Recognition of a lipocalin-like domain by a helical minibinder

A helix lying across a beta sheet has to satisfy several kinds of chemistry at once. On this target, a lipocalin-like domain-containing protein from Bacteroidota, the strands present glutamates and an arginine alongside aromatic and aliphatic side chains, while the loops offer serines and glutamines. A binder must cover the nonpolar surface and also compensate the polar groups for the water it displaces.

Target sequence: MIRQIQFILLSISFFAITSCADSGPYEDENLDPDLIGEWQEQTTDDRREVITFDSEGRSAFFYLNVVTGVIEGQYQPMEWYTINNYLHQISQSAGVFVSEYDVTDSILTLDSGTPIAFIKQ

Starting minibinder, 82 residues: QEKMDAAKEKRRAFFAYDFIMTKYKKLKDASDEEKIAFLRKELNESARDVFPDTDDLSDDEVKERLIKMFEKYGLHVSELSQ

Backbone model:
């Protein structure tokens, strides 16, 4: 909550000059309940991306090897929120990553230039 | 190994940076051997998609590969140069 407020205020101040004065009443941060859960990348690769979103605005990311059952790598919880159909994932070290998203029939598609599909677990 | 397209590479580099650099910053007082062992571990686990074929690299080449990838996407890596 506090980080989301600080991030919005910082973004508004920083981009007010470049983004015009279009801080319209509909740019609200949300926790889209359709995203809540665990999602596994739809791929033929043995090593698959897994993303989780919880109702408290926390997100996790890790790799699962579906043949060995081993979680490969370490992950840090990130914050998340949505504005319209855009998912924002916030890392204290890496900044904000924005993807267009769609959730239909337990398929999550994330698109930041190339769509990646996930299936709900 | 198939070449990853640029958008997928950027996304994977963002998450690899989050995994690696958050932990690496906490190792600033560790020995050089401990630091490089950590980097090699992550290159073979959390970041293998982005950094294939690193087993034969020297320690300096490992750091150079990480710096090159992260700076490509504007991710700060001053800790790796120390």
């Amino acid at each position: 909550m506090i980080r989301q407020i600080q991030f919005i205020l910082l973004s508004i101040s920083f981009f007010a000059i470049t983004s015009c004065a279009d801080s319209g009443p509909y740019e609200d941060e949300n926790l889209d309940p359709d995203l809540i859960g665990e999602w596994q990348e739809q791929t033929t690769d043995d090593r698959r991306e897994v993303i989780t979103f919880d109702s408290e605005g926390r997100s996790a990311f890790f790799y699962l090897n579906v043949v060995t059952g081993v979680i490969e790598g370490q992950y840090q919880p990130m914050e998340w929120y949505t504005i319209n159909n855009y998912l924002h994932q916030i890392s204290q070290s890496a900044g904000v990553f924005v993807s267009e998203y769609d959730v239909t029939d337990s398929i999550l598609t994330l698109d930041s230039g190339t769509p990646i599909a996930f299936i709900k677990q | 190994q198939e070449k990853m397209d640029a958008a997928k590479e950027k996304r994977r580099a963002f998450f690899a940076y989050d995994f690696i650099m958050t932990k690496y910053k906490k190792l600033k007082d560790a020995s050089d051997e401990e630091k490089i062992a950590f980097l090699r571990k992550e290159l073979n686990e959390s970041a293998r998609d982005v950094f294939p074929d690193t087993d034969d690299l020297s320690d300096d080449e490992v750091k150079e590969r990480l710096i090159k990838m992260f700076e490509k996407y504007g991710l700060h890596v001053s800790e790796l140069s120390q």

All structures and binding outcomes described here come from computation, and none from measurement.

The starting design engages the target mainly through helix 1. Binder K8, R11 and R12 form salt bridges with the target's E41 and E49 patch. Binder F14 rests on target S91 and A94 through F97, and binder F15 on target F61, M78 and Q89. Helix 2 meets target R47.

1. The candidate with A7Q and K23R ranks far lower than the starting design. Binder A7 originally sits against target G113, and binder K23 against target Q74. Glutamine may be too large for so close an approach to the target backbone, but the candidate has no reliable pose and the two effects cannot be separated. Neither replacement is kept.

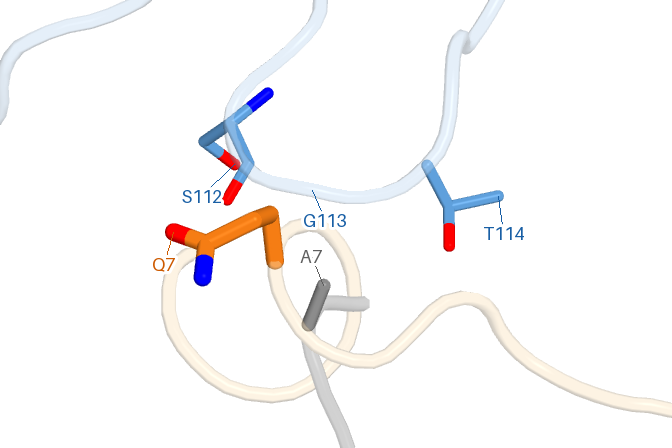
A7Q is laid onto the earlier pose near target S112, G113 and T114, with the old side chain gray, the new one orange and target residues blue. Dashes in these pictures mark polar contacts in a single prediction; the discussion ignores those that don't recur across predictions.

2. With R11Q, E45A and L75I, predicted affinity falls sharply. In the starting design, binder R11 pairs with target E49 and lies against F97, binder E45 has a backbone hydrogen bond with target R47, and binder L75 touches target A94. The candidate cannot be placed with confidence. Losing a long cation beside a glutamate is one plausible cause, and the starting design stays.

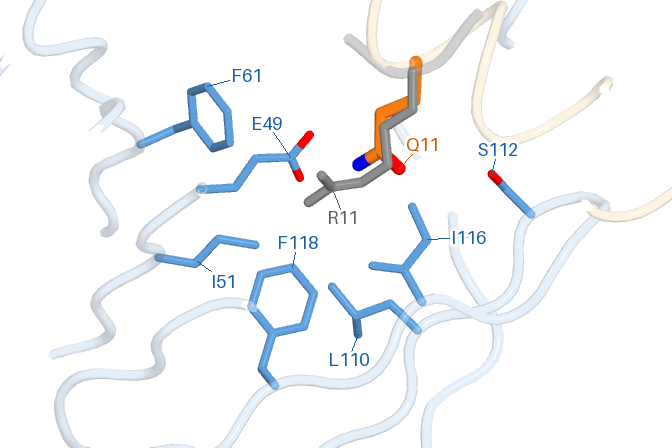
R11Q is shown among target residues including E49, I51, F61 and L110.

3. Combining D18S, F19D and D49E gives a candidate that ranks higher. Binder S18 hydrogen bonds with target S91 and S93 as the aspartate did, the latter now through backbone. Binder D19 gives up the ring's contacts with target F61 and Q74, stays against Y75 and gains a hydrogen bond to the Q76 backbone. On helix 2, binder E49 keeps the salt bridge to target R47 and adds packing against R47 and Y63. Small polar groups may suit these loops, although no single replacement can be credited. All three enter the best design so far.

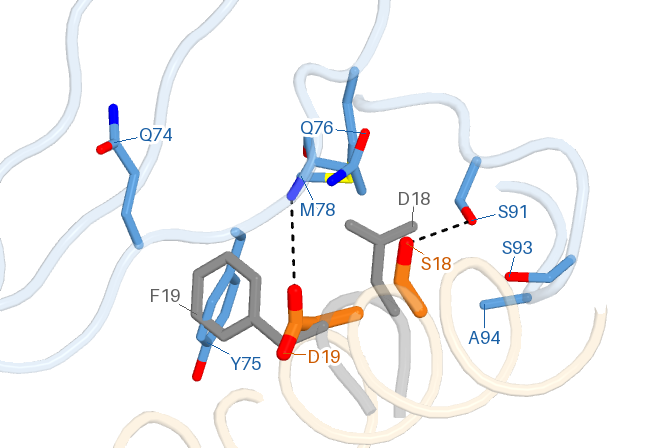
D18S and F19D are shown with target Q74, Y75, Q76, S91 and S93.

4. M21V and T22S together leave predicted affinity about level. Binder V21 settles against target S93, which the methionine only grazes. Binder S22 loses the threonine's hydrogen bond to S93 and most of its contact with target Q76. These changes may offset each other or may both be unimportant, and neither is retained.

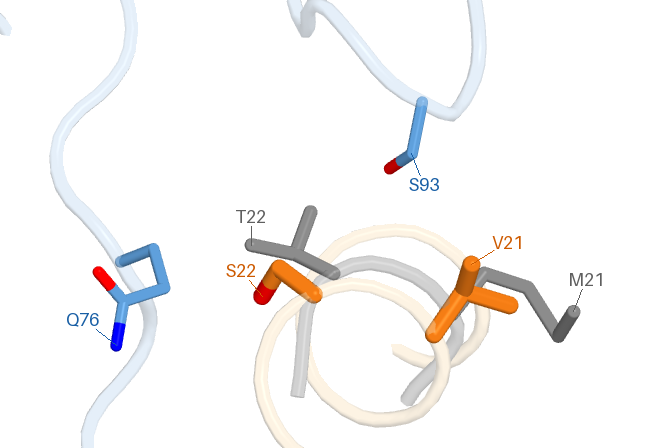
T22S and M21V appear beside target Q76 and S93.

5. M21V alone ranks about the same as the best design so far. The branched valine again lies closer against target S93, while binder E49 loses its packing against target R47. The added contact brings no evident net benefit, so M21 stays.

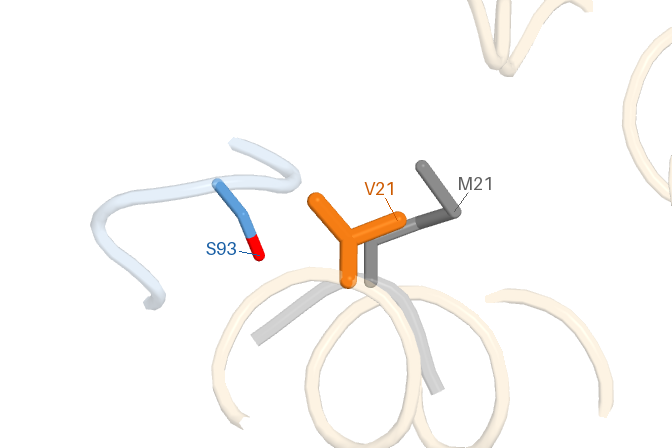
M21V is shown next to target S93.

6. The replacements K10I, R11H and E45Q produce a steep fall in predicted affinity. Beforehand, binder K10 skims target F97, binder R11 contacts both F97 and target E49, and binder E45 has its backbone bond with target R47. No dependable pose emerges, and the candidate is dropped. Histidine is shorter than arginine and mostly neutral, so the result fits a need for R11, although position 45 also changes both here and in candidate 2.

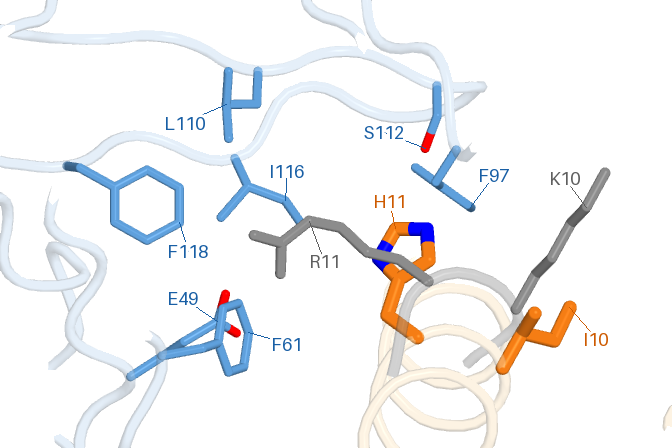
R11H and K10I are laid onto the earlier pose near target E49, F61, F97 and L110.

7. A candidate carrying R12K, A16K and D19L ranks far lower. Binder R12's salt bridges to target E41 and E49 disappear, and neither new lysine finds a lasting partner. Binder L19 loses the contacts with target Y75 and the Q76 backbone, merely brushing Q74, and the whole pose shifts. Positive charge alone may not substitute for arginine's broad guanidinium group, and leucine's side chain cannot hydrogen bond. None of the three is kept.

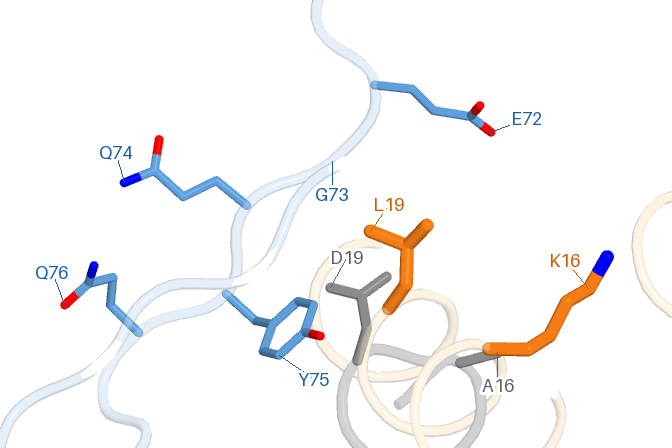
D19L and A16K are shown along target E72 through Q76.

8. When M4K is paired with R65K, predicted affinity falls. Binder K4 reaches target T114, whereas M4 has no persistent contact, and position 65 on helix 3 engages the target in neither form. Binder K10 gains contact with target F97, but binder D5 loses its hydrogen bond and packing with T114, and binder A7 leaves target G113. The exchange appears unfavorable and is not adopted.

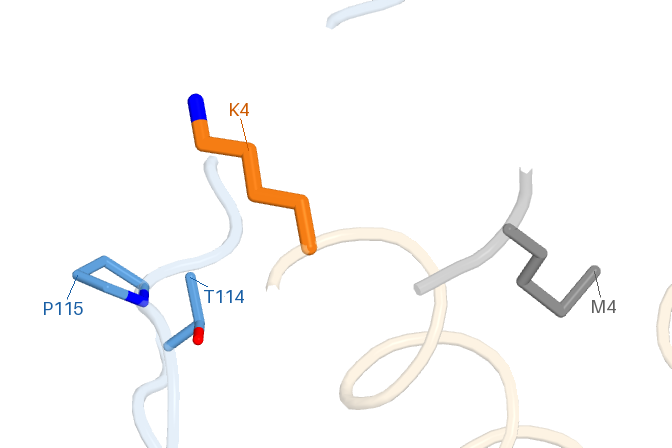
M4K is shown near target T114 and P115, with the old binder laid onto the new pose.

9. M4K by itself ranks lower than the best design so far. The lysine lies against target T114 and I116, and the same contacts of binder D5 and A7 are lost. M4K is therefore enough to cause a decline in this background, perhaps because it unsettles the start of helix 1 on the target loop. The candidate is set aside.

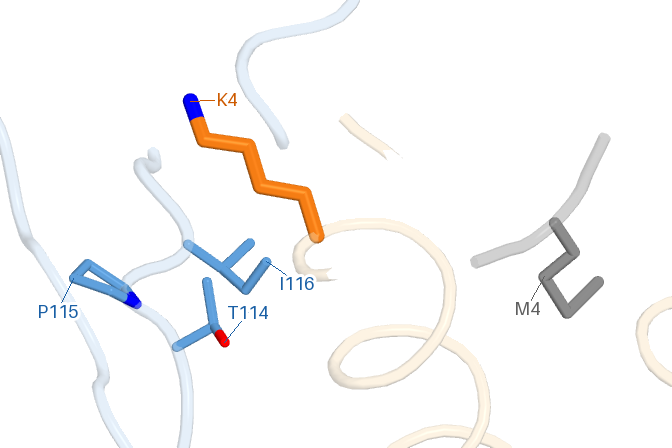
M4K is shown near target T114, P115 and I116, with the old binder laid onto the new pose.

10. With T22S alone, predicted affinity is essentially unchanged. Binder S22 only grazes target Q76 and S93, losing the threonine's packing on the first and hydrogen bond to the second. As in candidate 4, those interactions seem to contribute little. T22 remains.

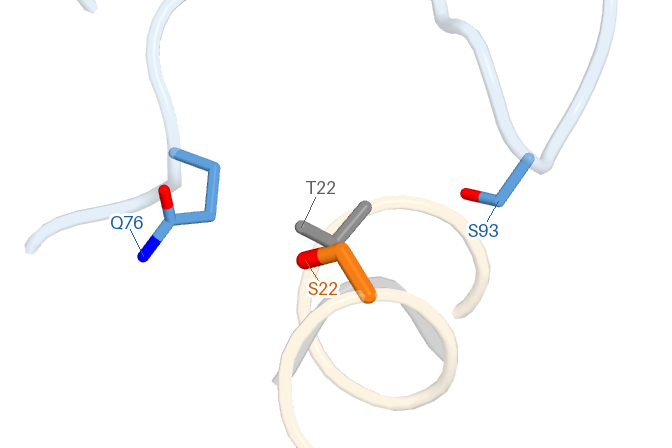
T22S appears with target Q76 and S93.

11. R12V combined with T22S ranks lower and is not kept. Valine cannot replace binder R12's salt bridges to target E41 and E49, and makes only glancing contact with Y63. Binder D5 also loses its hydrogen bond to target T114, and binder K8 its packing against target I116. Since T22S alone is neutral, the loss of the arginine is the likely cause.

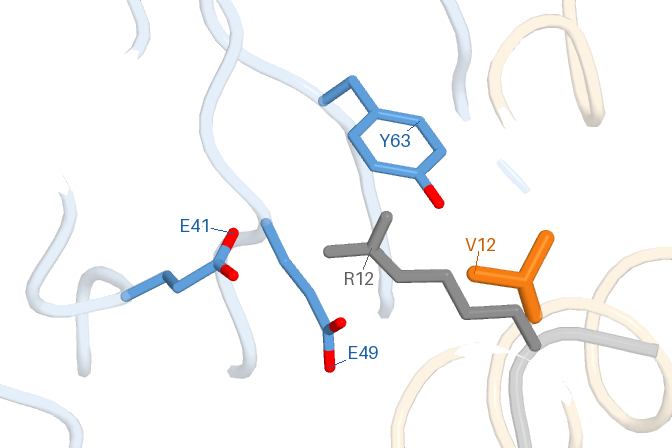
R12V is shown with target E41, E49 and Y63.

12. For K8Y, R12K and F14L, predicted affinity falls by a wide margin. In the best design so far, binder K8 pairs with target E41, binder R12 with target E41 and E49, and binder F14 covers target A94 through F97. The candidate yields no trustworthy pose and is discarded. Disturbing the ion pairs while removing an aromatic face may weaken two anchors at once, but their shares are unknown.

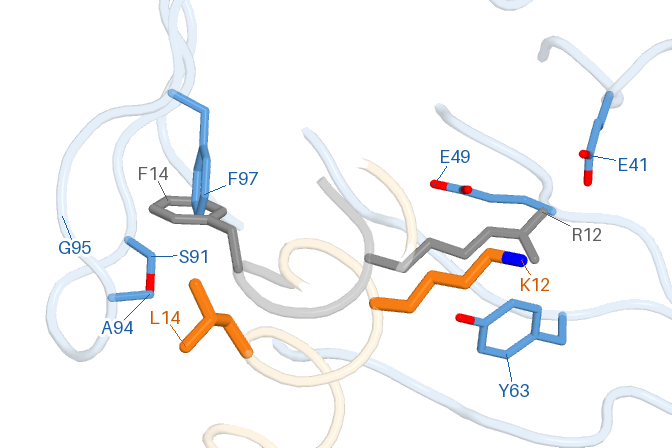
F14L and R12K are shown with target residues including E41, E49, A94 and F97.

13. The single replacement K63I ranks higher and joins the best design so far. Binder position 63, on helix 3, has no stable target contact before or after, so its own contacts do not explain the gain. Elsewhere, binder A7 gains contact with target I116, binder K8 with target D45 through a salt bridge, and binder K10 with target F97. Binder D5 releases target T114, and A7 leaves target G113. Isoleucine may act indirectly, by altering how the binder's helices pack.

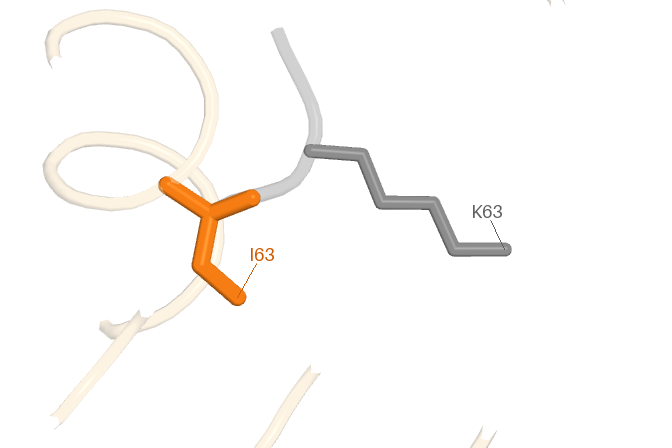
K63I is shown with the old binder laid onto the new pose and no target residue near enough to draw.

14. With M4K and T54S, predicted affinity rises, and both are carried forward. Binder K4 gains contact with target I116, while loop position 54 still has no steady partner. Binder K3, K8 and R11 now lie against target T114, I116 and L110, respectively. Binder A7 leaves T114, and the salt bridges from K8 to target D45 and from R11 to target E49 are lost. The contrast with candidate 9 may arise because the contacts that M4K disrupts there are already absent after K63I, though T54S could also contribute.

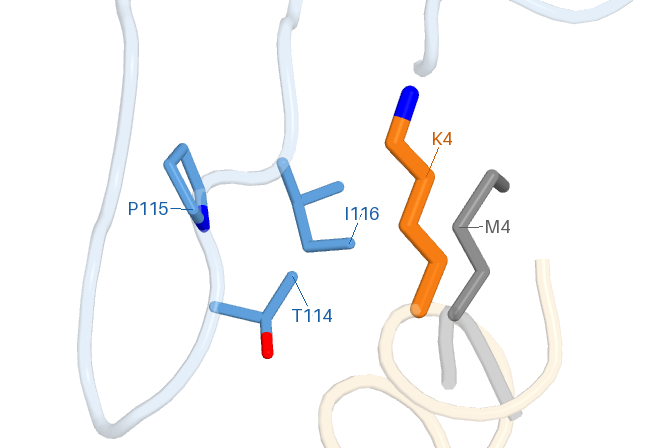
M4K appears beside target T114, P115 and I116.

15. The candidate with K3A, R12K and D19N ranks lower and is not adopted. Binder A3 still touches target T114, and binder N19 preserves the contact with target Y75 and the hydrogen bond to the Q76 backbone. Binder K12, however, loses the arginine's salt bridge to target E49 and scarcely reaches that residue or Y63. R12K is thus the leading suspect, although it is not tested alone.

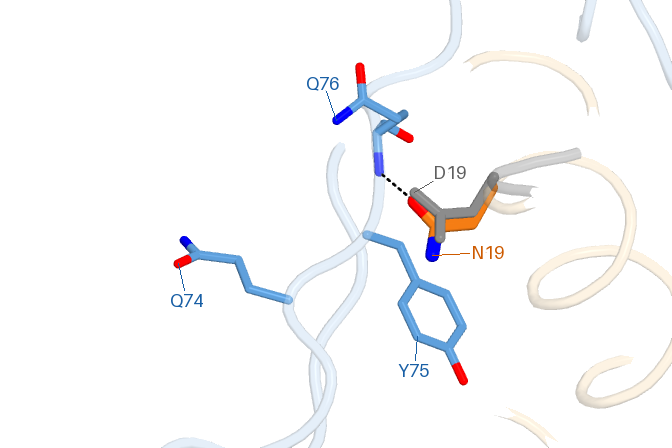
D19N is shown with target Q74, Y75 and Q76.

16. When M21V is applied to the best design so far, predicted affinity falls, and methionine is retained. Binder V21 again tightens the contact with target S93, but binder K25 now loses its own contact with that serine. This trade may explain why a replacement that is neutral in candidate 5 carries a cost here.

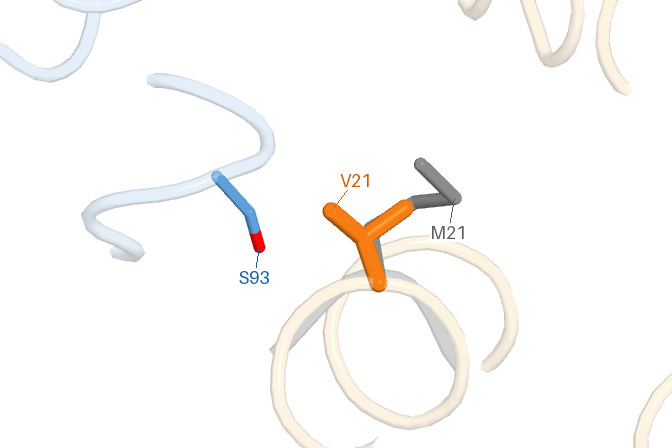
M21V appears beside target S93.

The best design overall is candidate 14, which carries M4K, D18S, F19D, D49E, T54S and K63I. It ranks far higher than the starting design, and its interface is predicted with confidence.

Final sequence: QEKKDAAKEKRRAFFAYSDIMTKYKKLKDASDEEKIAFLRKELNESAREVFPDSDDLSDDEVIERLIKMFEKYGLHVSELSQ

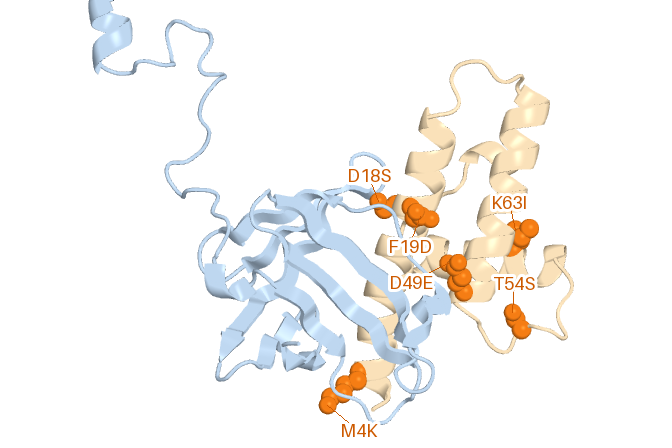
The final complex shows the target in pale blue and the binder in pale orange, with side chains that differ from the start as orange spheres.

The predictions favor a binder whose first helix carries the interface, with long cations followed by aromatic rings and then small polar groups. Binder K8 and R12 pair with target E41 and E49, while binder R11 lies against target F97 and L110. Binder F14 and F15 cover the surface around target F61, M78 and F97, although their importance is inferred mainly from contacts. Binder S18 and D19, favored as a set with E49 on helix 2, supply hydrogen bonds to target S91, S93 and the Q76 backbone, while that glutamate meets target R47.

Binder position 22 tolerates serine, and isoleucine is favored at position 63, away from the interface. Lysine at 4 and valine at 21 give results that depend on the surrounding sequence. The clearest thing to avoid is replacing binder R11 or R12: every candidate that does so ranks lower, even with lysine at 12, though always alongside other replacements. More tentatively, the predictions favor keeping position 7 small and position 19 able to hydrogen bond.